Designing a minibinder against a JAB domain-containing protein

The surface this binder covers, on a JAB domain-containing protein from Mycobacteriales, combines helices, strands and loops, with aromatic side chains among charged and polar ones. The binder is a largely helical chain of 93 residues.

Target sequence: MRIFSGRLKNPPIGIRVSRSASKRIHSAARLADPRETGGLLLGWWQDGSIVIDSVIVLADNGATGTSWTRYEDQAQERLDTVLDVNGDPYLGYVGDWHSHPAPVGASHTDLRSLTRSSKQYQHPLALVIRLSDGTLRPYVAKRGKLRPAYLASSADSTSEDL

Starting binder: MFGAEGARRAFKRLLRNAYREFARLAEESGSPGWEEFIEEAEEFFEELLEDEDLTPDEARERIREFLREHEGLIGDLDKFMDLLDDLFDRSPF

Computed backbone of the complex, before any changes:
Amino acid sequence: MRIFSGRLKNPPIGIRVSRSASKRIHSAARLADPRETGGLLLGWWQDGSIVIDSVIVLADNGATGTSWTRYEDQAQERLDTVLDVNGDPYLGYVGDWHSHPAPVGASHTDLRSLTRSSKQYQHPLALVIRLSDGTLRPYVAKRGKLRPAYLASSADSTSEDL
Amino acid sequence: MFGAEGARRAFKRLLRNAYREFARLAEESGSPGWEEFIEEAEEFFEELLEDEDLTPDEARERIREFLREHEGLIGDLDKFMDLLDDLFDRSPF
Repeated sequence: MRIFSGRLKNPPIGIRVSRSASKRIHSAARLADPRETGGLLLGWWQDGSIVIDSVIVLADNGATGTSWTRYEDQAQERLDTVLDVNGDPYLGYVGDWHSHPAPVGASHTDLRSLTRSSKQYQHPLALVIRLSDGTLRPYVAKRGKLRPAYLASSADSTSEDL
Repeated sequence: MFGAEGARRAFKRLLRNAYREFARLAEESGSPGWEEFIEEAEEFFEELLEDEDLTPDEARERIREFLREHEGLIGDLDKFMDLLDDLFDRSPF
């Protein structure tokens, strides 16, 4: 009965963005506005969720208000350098982010890129789009397929003691 | 992620990290055999890194077997198995 009554076939995958990662995304997006900017998400997988601990900002001098390109060789070099300097054995690449200077989420091209990249891993990959109003919109793909995603809220509710 | 080449680089990083963490744990343990374990592990992980056809699941299983075979040198197999599981379970693989 539990299998049929209370279980989703593809439950939503949680994404938890650290405060420092969130601040870095907002700061980079505000600096680049009205052009898009973006980069890499660093973290790990834990209990079926994606933990985003930090980000890398990758400048694209050719970015516009509607496009930002991740250059693969440059991104890989930056990733390797950051991971070598950090030394945390658990920290790794968990996805991408970029900003939209409009109130629009991920494009078909963005989602196709995410699903294609996710085929290389067994664990889900994340895409975080920062919207013009400062909303962070999460997307997740696992093994070539989009999965429902949500931002895991902070557990620190200030009014829980009532 | 970066495609197949990027995934391969991430996997090799996972293997190098595993070796470094095992070496650290072995040295911290003070087991009489820890220096021999580190030397054996270095050779073992170099062999894994050179195997272009190695999958993450195969690597994890080979590392488990290696740890079991060297239990006499490290003394606390469970700590090493837990560390292996932590590294792989948190990785993209």

Target W44, W45 and Y93 lie on strands; Q76, D80, D84 and Q120 on helices; and P89, Y90, Y121 and H123 in loops. All structures and outcomes here are computed predictions, with no measured affinity behind them. Each candidate is made from the best design so far and compared with it, and its mutations carry forward only if it comes out ahead.

1. What does G3S/L87F do? Binder G3, in the opening loop, only grazes target E72 and Q120, while L87, in helix 4, rests against target P89 and Y90. The pair is expected to hurt greatly. No reliable pose emerges, so contacts cannot show which mutation is responsible.

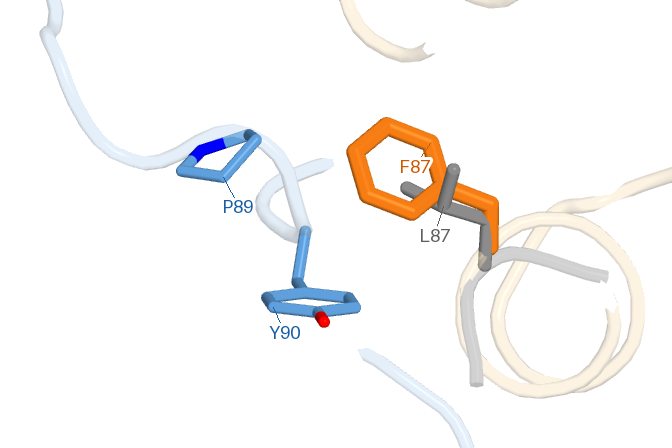
L87F beside target P89 and Y90, with the old side chain gray, the new one orange and target residues blue. Here and below, any dashes link polar atoms that lie close in one sampled model; only those that persist from model to model count as bonds in the text.

2. How does D86W/P92F fare? Binder D86, in helix 4, touches target Y90. P92, in the tail, lies against target W45 and Y121 and makes backbone hydrogen bonds with Q122 and H123. Little change is expected. W86 adds target P89, and F92 reaches W44, I50 and V94 but lacks proline's backbone bonds, so gains may offset losses.

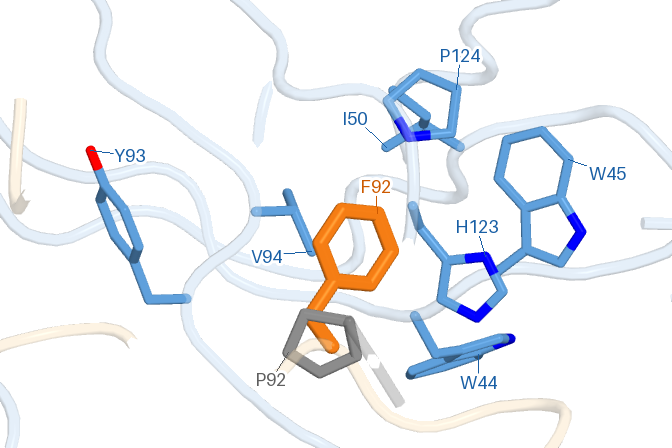
P92F with target W44, W45, I50, V94 and H123.

3. What happens with F2Y/D89I? Binder F2 nestles among target L40, R70, E72, A75, Q76, L79 and Y93, and D89, in helix 4, has a backbone hydrogen bond involving target H123. This is expected to hurt badly. Y2 keeps only E72 and A75 of those neighbors and gains a bond to S117, while I89 loses its bond. The partly nonpolar pocket may disfavor a hydroxyl, though either mutation could be responsible.

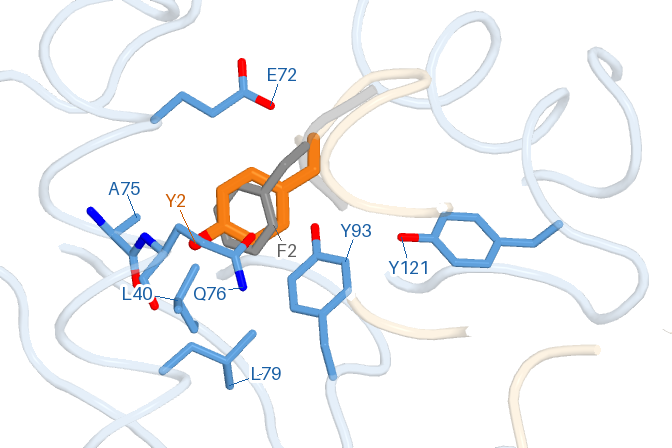
F2Y with target L40, E72, A75, Q76, L79 and Y93.

4. Does R9H matter? Binder R9, in helix 1, touches target Q76 and forms a salt bridge with D80. The swap is expected to make no real difference. H9 retains both partners and hydrogen-bonds to D80, suggesting that a polar donor can stand in for the charge.

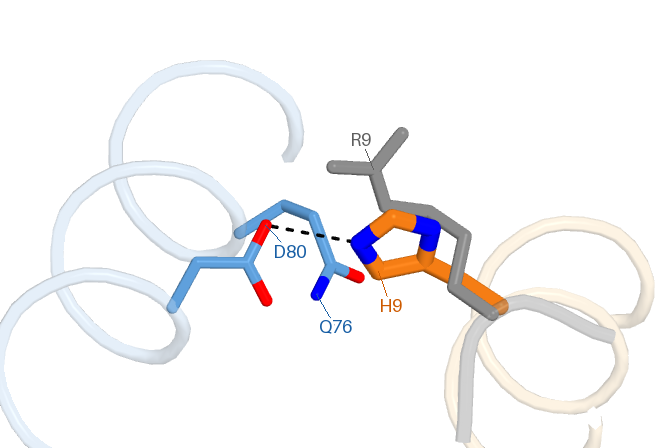
R9H with target Q76 and D80.

5. What does L87F do alone? The binder's leucine sits against target P89 and Y90. The mutation is expected to hurt severely, so it could account for candidate 1 by itself. F87 keeps both partners, but binder A7 and F93 lose target Y121, and P92 loses its backbone bond with H123. The larger ring may push the tail out of position.

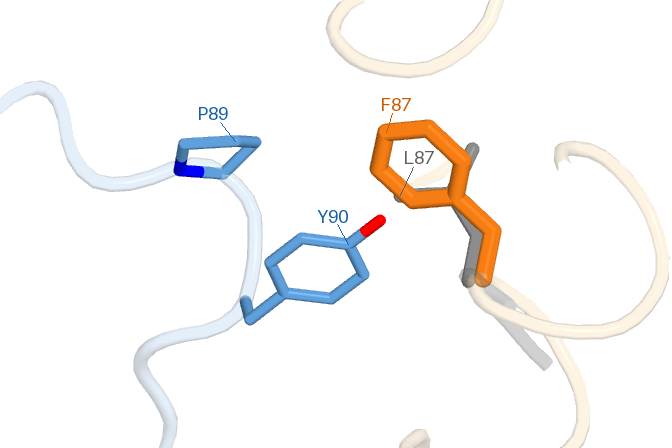
L87F with target P89 and Y90.

6. Where does F2A/A7E lead? Binder F2 occupies the pocket beside target Y93, and A7, in helix 1, touches target Y121. Together the mutations are expected to hurt a great deal, and the binder cannot be placed with confidence. Emptying the pocket and putting a charge against the tyrosine are both plausible causes.

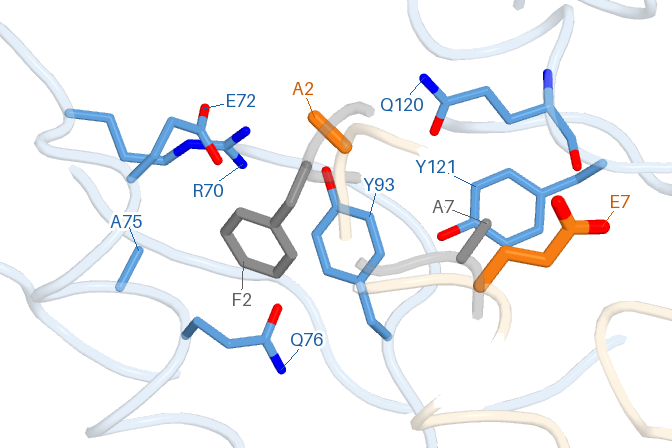
F2A/A7E with target E72, A75, Q76, Y93, Q120 and Y121.

7. How does L87M/R90L compare? Binder L87 contacts target P89 and Y90. Binder R90, also in helix 4, lies along target W44 and Y90, its backbone bonded to that of W45. The combination is expected to hurt. L90 preserves these contacts and adds Q46, but M87 loses P89 and binder D86 loses Y90. A looser fit on that target loop may be the cost.

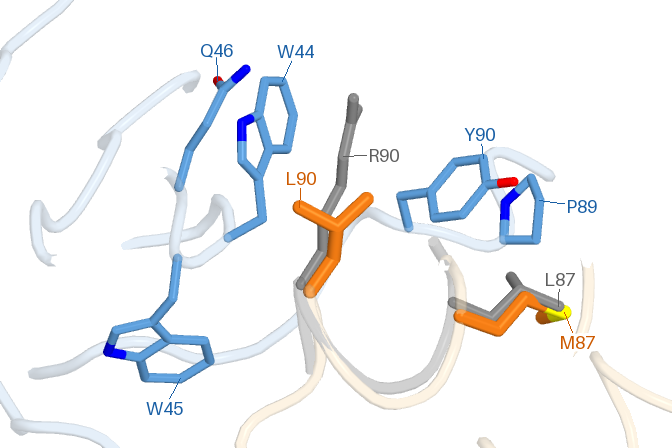
L87M/R90L with target W44, W45, Q46, P89 and Y90.

8. What comes of A4R/A7Y? In binder helix 1, A4 brushes target Q120 and A7 meets target Y121. These mutations are expected to hurt. R4 finds no lasting partner, Y7 only skims Q120, and binder F93 also loses Y121. There may be too little room here for large side chains.

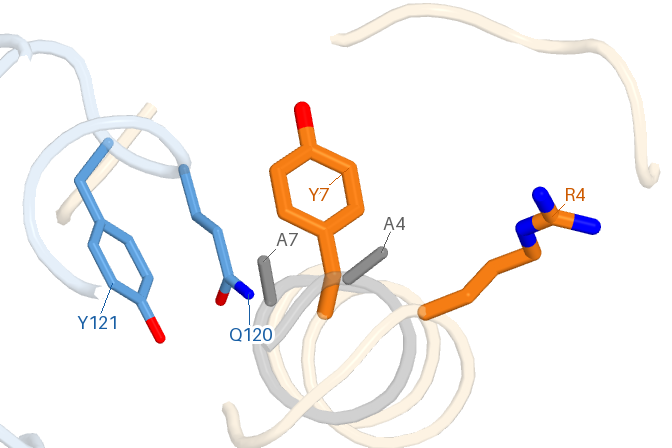
A4R/A7Y with target Q120 and Y121.

9. What is the effect of R13A/P92A? Binder R13, in helix 1, forms salt bridges with target D80 and D84 and touches L83. Binder P92 rests on target W45 and Y121. The candidate is expected to hurt substantially. A92 loses W45 but keeps its backbone bonds, while A13 cannot pair with the aspartates. The lost salt bridges are a likely cause, although neither mutation is tested alone.

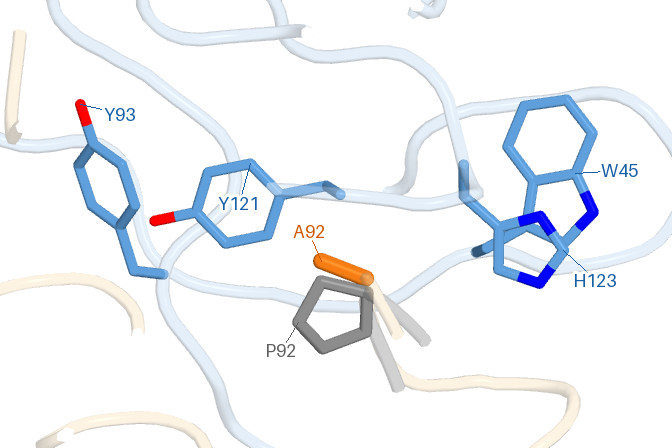
P92A with target W45, Y93, Y121 and H123.

10. How does F2N/G3L turn out? Binder F2 fills its pocket, and G3 lies lightly against target E72 and Q120. The change is expected to hurt heavily. L3 reaches target S117, but N2 holds no consistent contact. A small polar amide probably suits this site poorly, and replacing glycine may also restrict the loop.

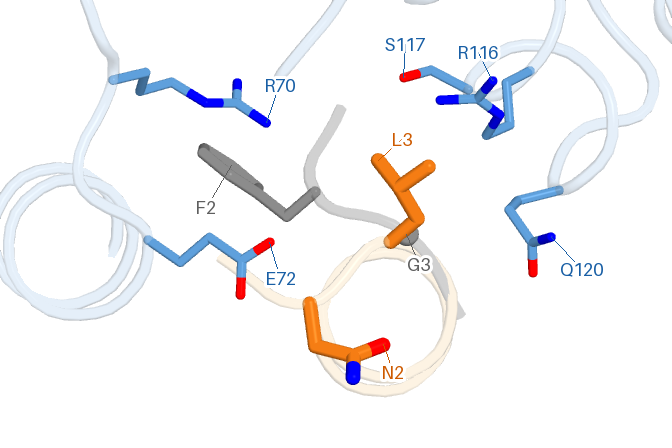
F2N/G3L with target R70, E72, R116, S117 and Q120, the old binder overlaid on the new pose.

11. What about F2L/A18I? Binder F2 sits between target Y93 and the helix carrying A75 and L79, while A18, in helix 1, has no regular target partner. This pair is expected to help and becomes the best design so far. L2 keeps only Y93 from the pocket but makes backbone hydrogen bonds involving Y93 and Y121. Binder M1 gains target L125, A4 settles against Q120, and A7 gains a bond to Y121. A smaller nonpolar side chain may let the opening loop seat better, though I18, still away from the target, could contribute through the fold.

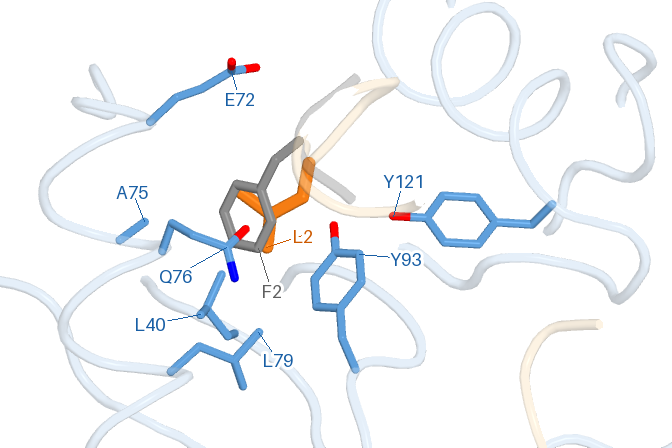
F2L with target L40, A75, L79, Y93 and Y121.

12. What follows from A7W/R90V? Binder A7 now touches target Q120 and Y121, and R90 lies along target W44 and Y90. These changes are expected to hurt markedly, and no dependable pose is found. Tryptophan may crowd its site, and valine is a poor helix former, but their effects cannot be separated.

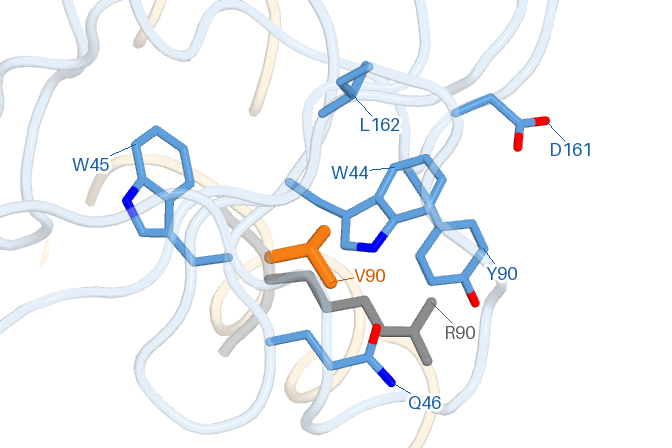
R90V with target W44, W45, Q46 and Y90.

13. How does F80H/P92Q perform? Binder F80, in helix 4, has no persistent target contact. P92 touches target W45 and Y121 and bonds to the backbone of Q122 and H123. The mutations are expected to help, and both carry forward. Q92 keeps those bonds, trades W45 for V94 and adds a hydrogen bond to the backbone of target P124. Its amide plausibly supplies a bond that proline, alanine and phenylalanine side chains cannot, although H80, still off the interface, may share the credit.

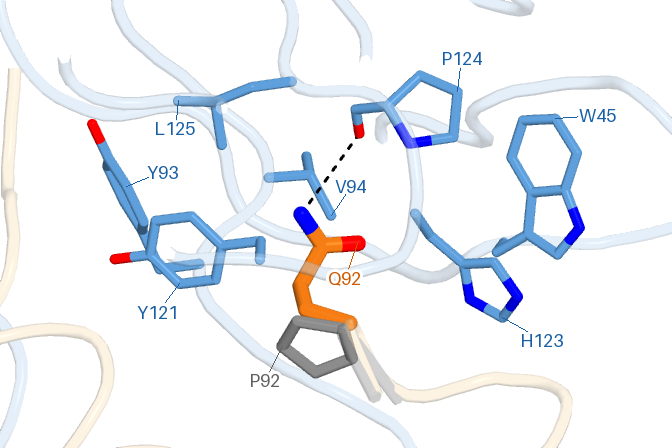
P92Q with target W45, V94, Y121, H123 and P124.

14. What does M1Q/L83F bring? Binder M1 now lies among target G95, D96, S113, L114, S117 and L125, while binder L83, in helix 4, just reaches target Y90. The pair is expected to hurt sharply. The pose shifts, Q1 moves to target Y121, and L2 loses its bonds to Y93 and Y121. F83 gains contact with target P89 and Y90. Losing a nonpolar anchor or adding bulk at that loop could explain the shift.

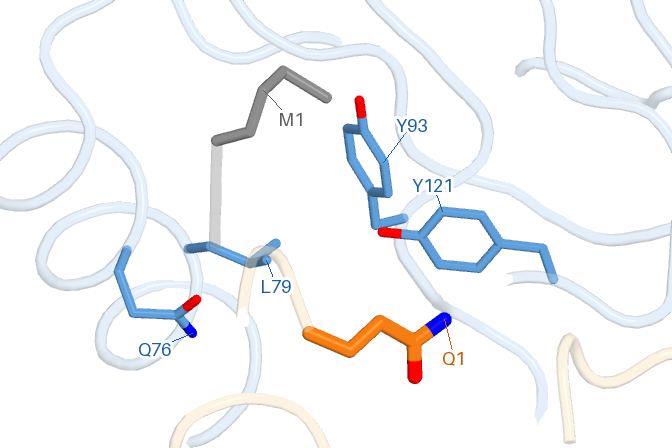
M1Q with target Q76, L79, Y93 and Y121, the old binder overlaid on the new pose.

15. Does S91A change anything? Binder S91, in the tail, makes a backbone hydrogen bond involving target H123. The mutation is expected to help and is kept. A91 retains that bond, binder F88 gains one to H123, and the opening loop rearranges its bonds to S117 and Y121, while a few other contacts fade. The hydroxyl seems dispensable, but the contacts do not clearly explain the gain.

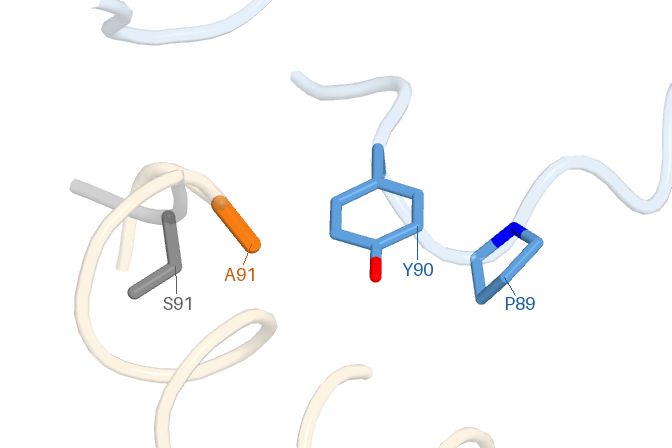
S91A with target P89 and Y90.

16. What results from L87K/R90E? Binder L87 rests on target P89 and Y90, and R90 touches target Y90 and bonds to the W45 backbone. This is expected to hurt greatly, and the modelled complex has no trustworthy arrangement. Burying lysine against nonpolar rings is probably costly, and the neighboring charge reversal may add to it.

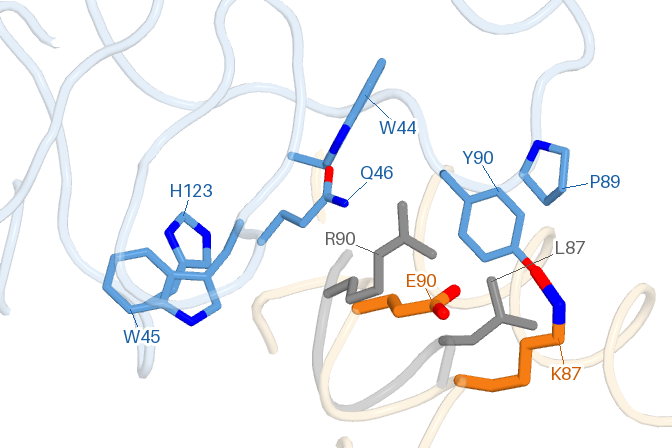
L87K/R90E with target W44, W45, P89, Y90 and H123.

The best design overall is candidate 15, carrying F2L/A18I/F80H/S91A/P92Q. It is predicted to be far better than the start, with a confidently modelled interface.

Final binder: MLGAEGARRAFKRLLRNIYREFARLAEESGSPGWEEFIEEAEEFFEELLEDEDLTPDEARERIREFLREHEGLIGDLDKHMDLLDDLFDRAQF

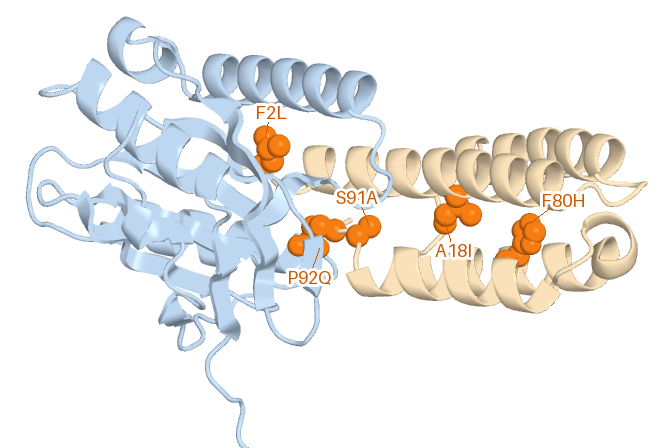
The whole final complex, with the target pale blue, the binder pale orange and side chains that differ from the start as orange spheres.

The predictions favor a binder held by both ends, with helices 1 and 4 covering the surface between. At the front, they favor methionine at binder position 1 against target L114, leucine at 2 beside Y93, glycine at 3, and small residues at 4 and 7 against Q120 and Y121. The target's D80 and D84 suit arginine at binder position 13, while position 9 accepts arginine or histidine. Target P89 and Y90 suit leucine at binder position 87, with arginine retained at 90. In the tail, alanine at 91 and glutamine at 92 accompany hydrogen bonding along target Q122 to P124.

The clearest thing to avoid is phenylalanine at binder position 87. Other warnings come from paired mutations and are less certain: polar or very small residues at 2, a polar residue at 1, bulk or charge at 7, loss of the charge at 13, and other replacements at 87 or 90. Extra contacts alone do not ensure a better prediction, and the favored designs preserve the backbone hydrogen bonding at both ends.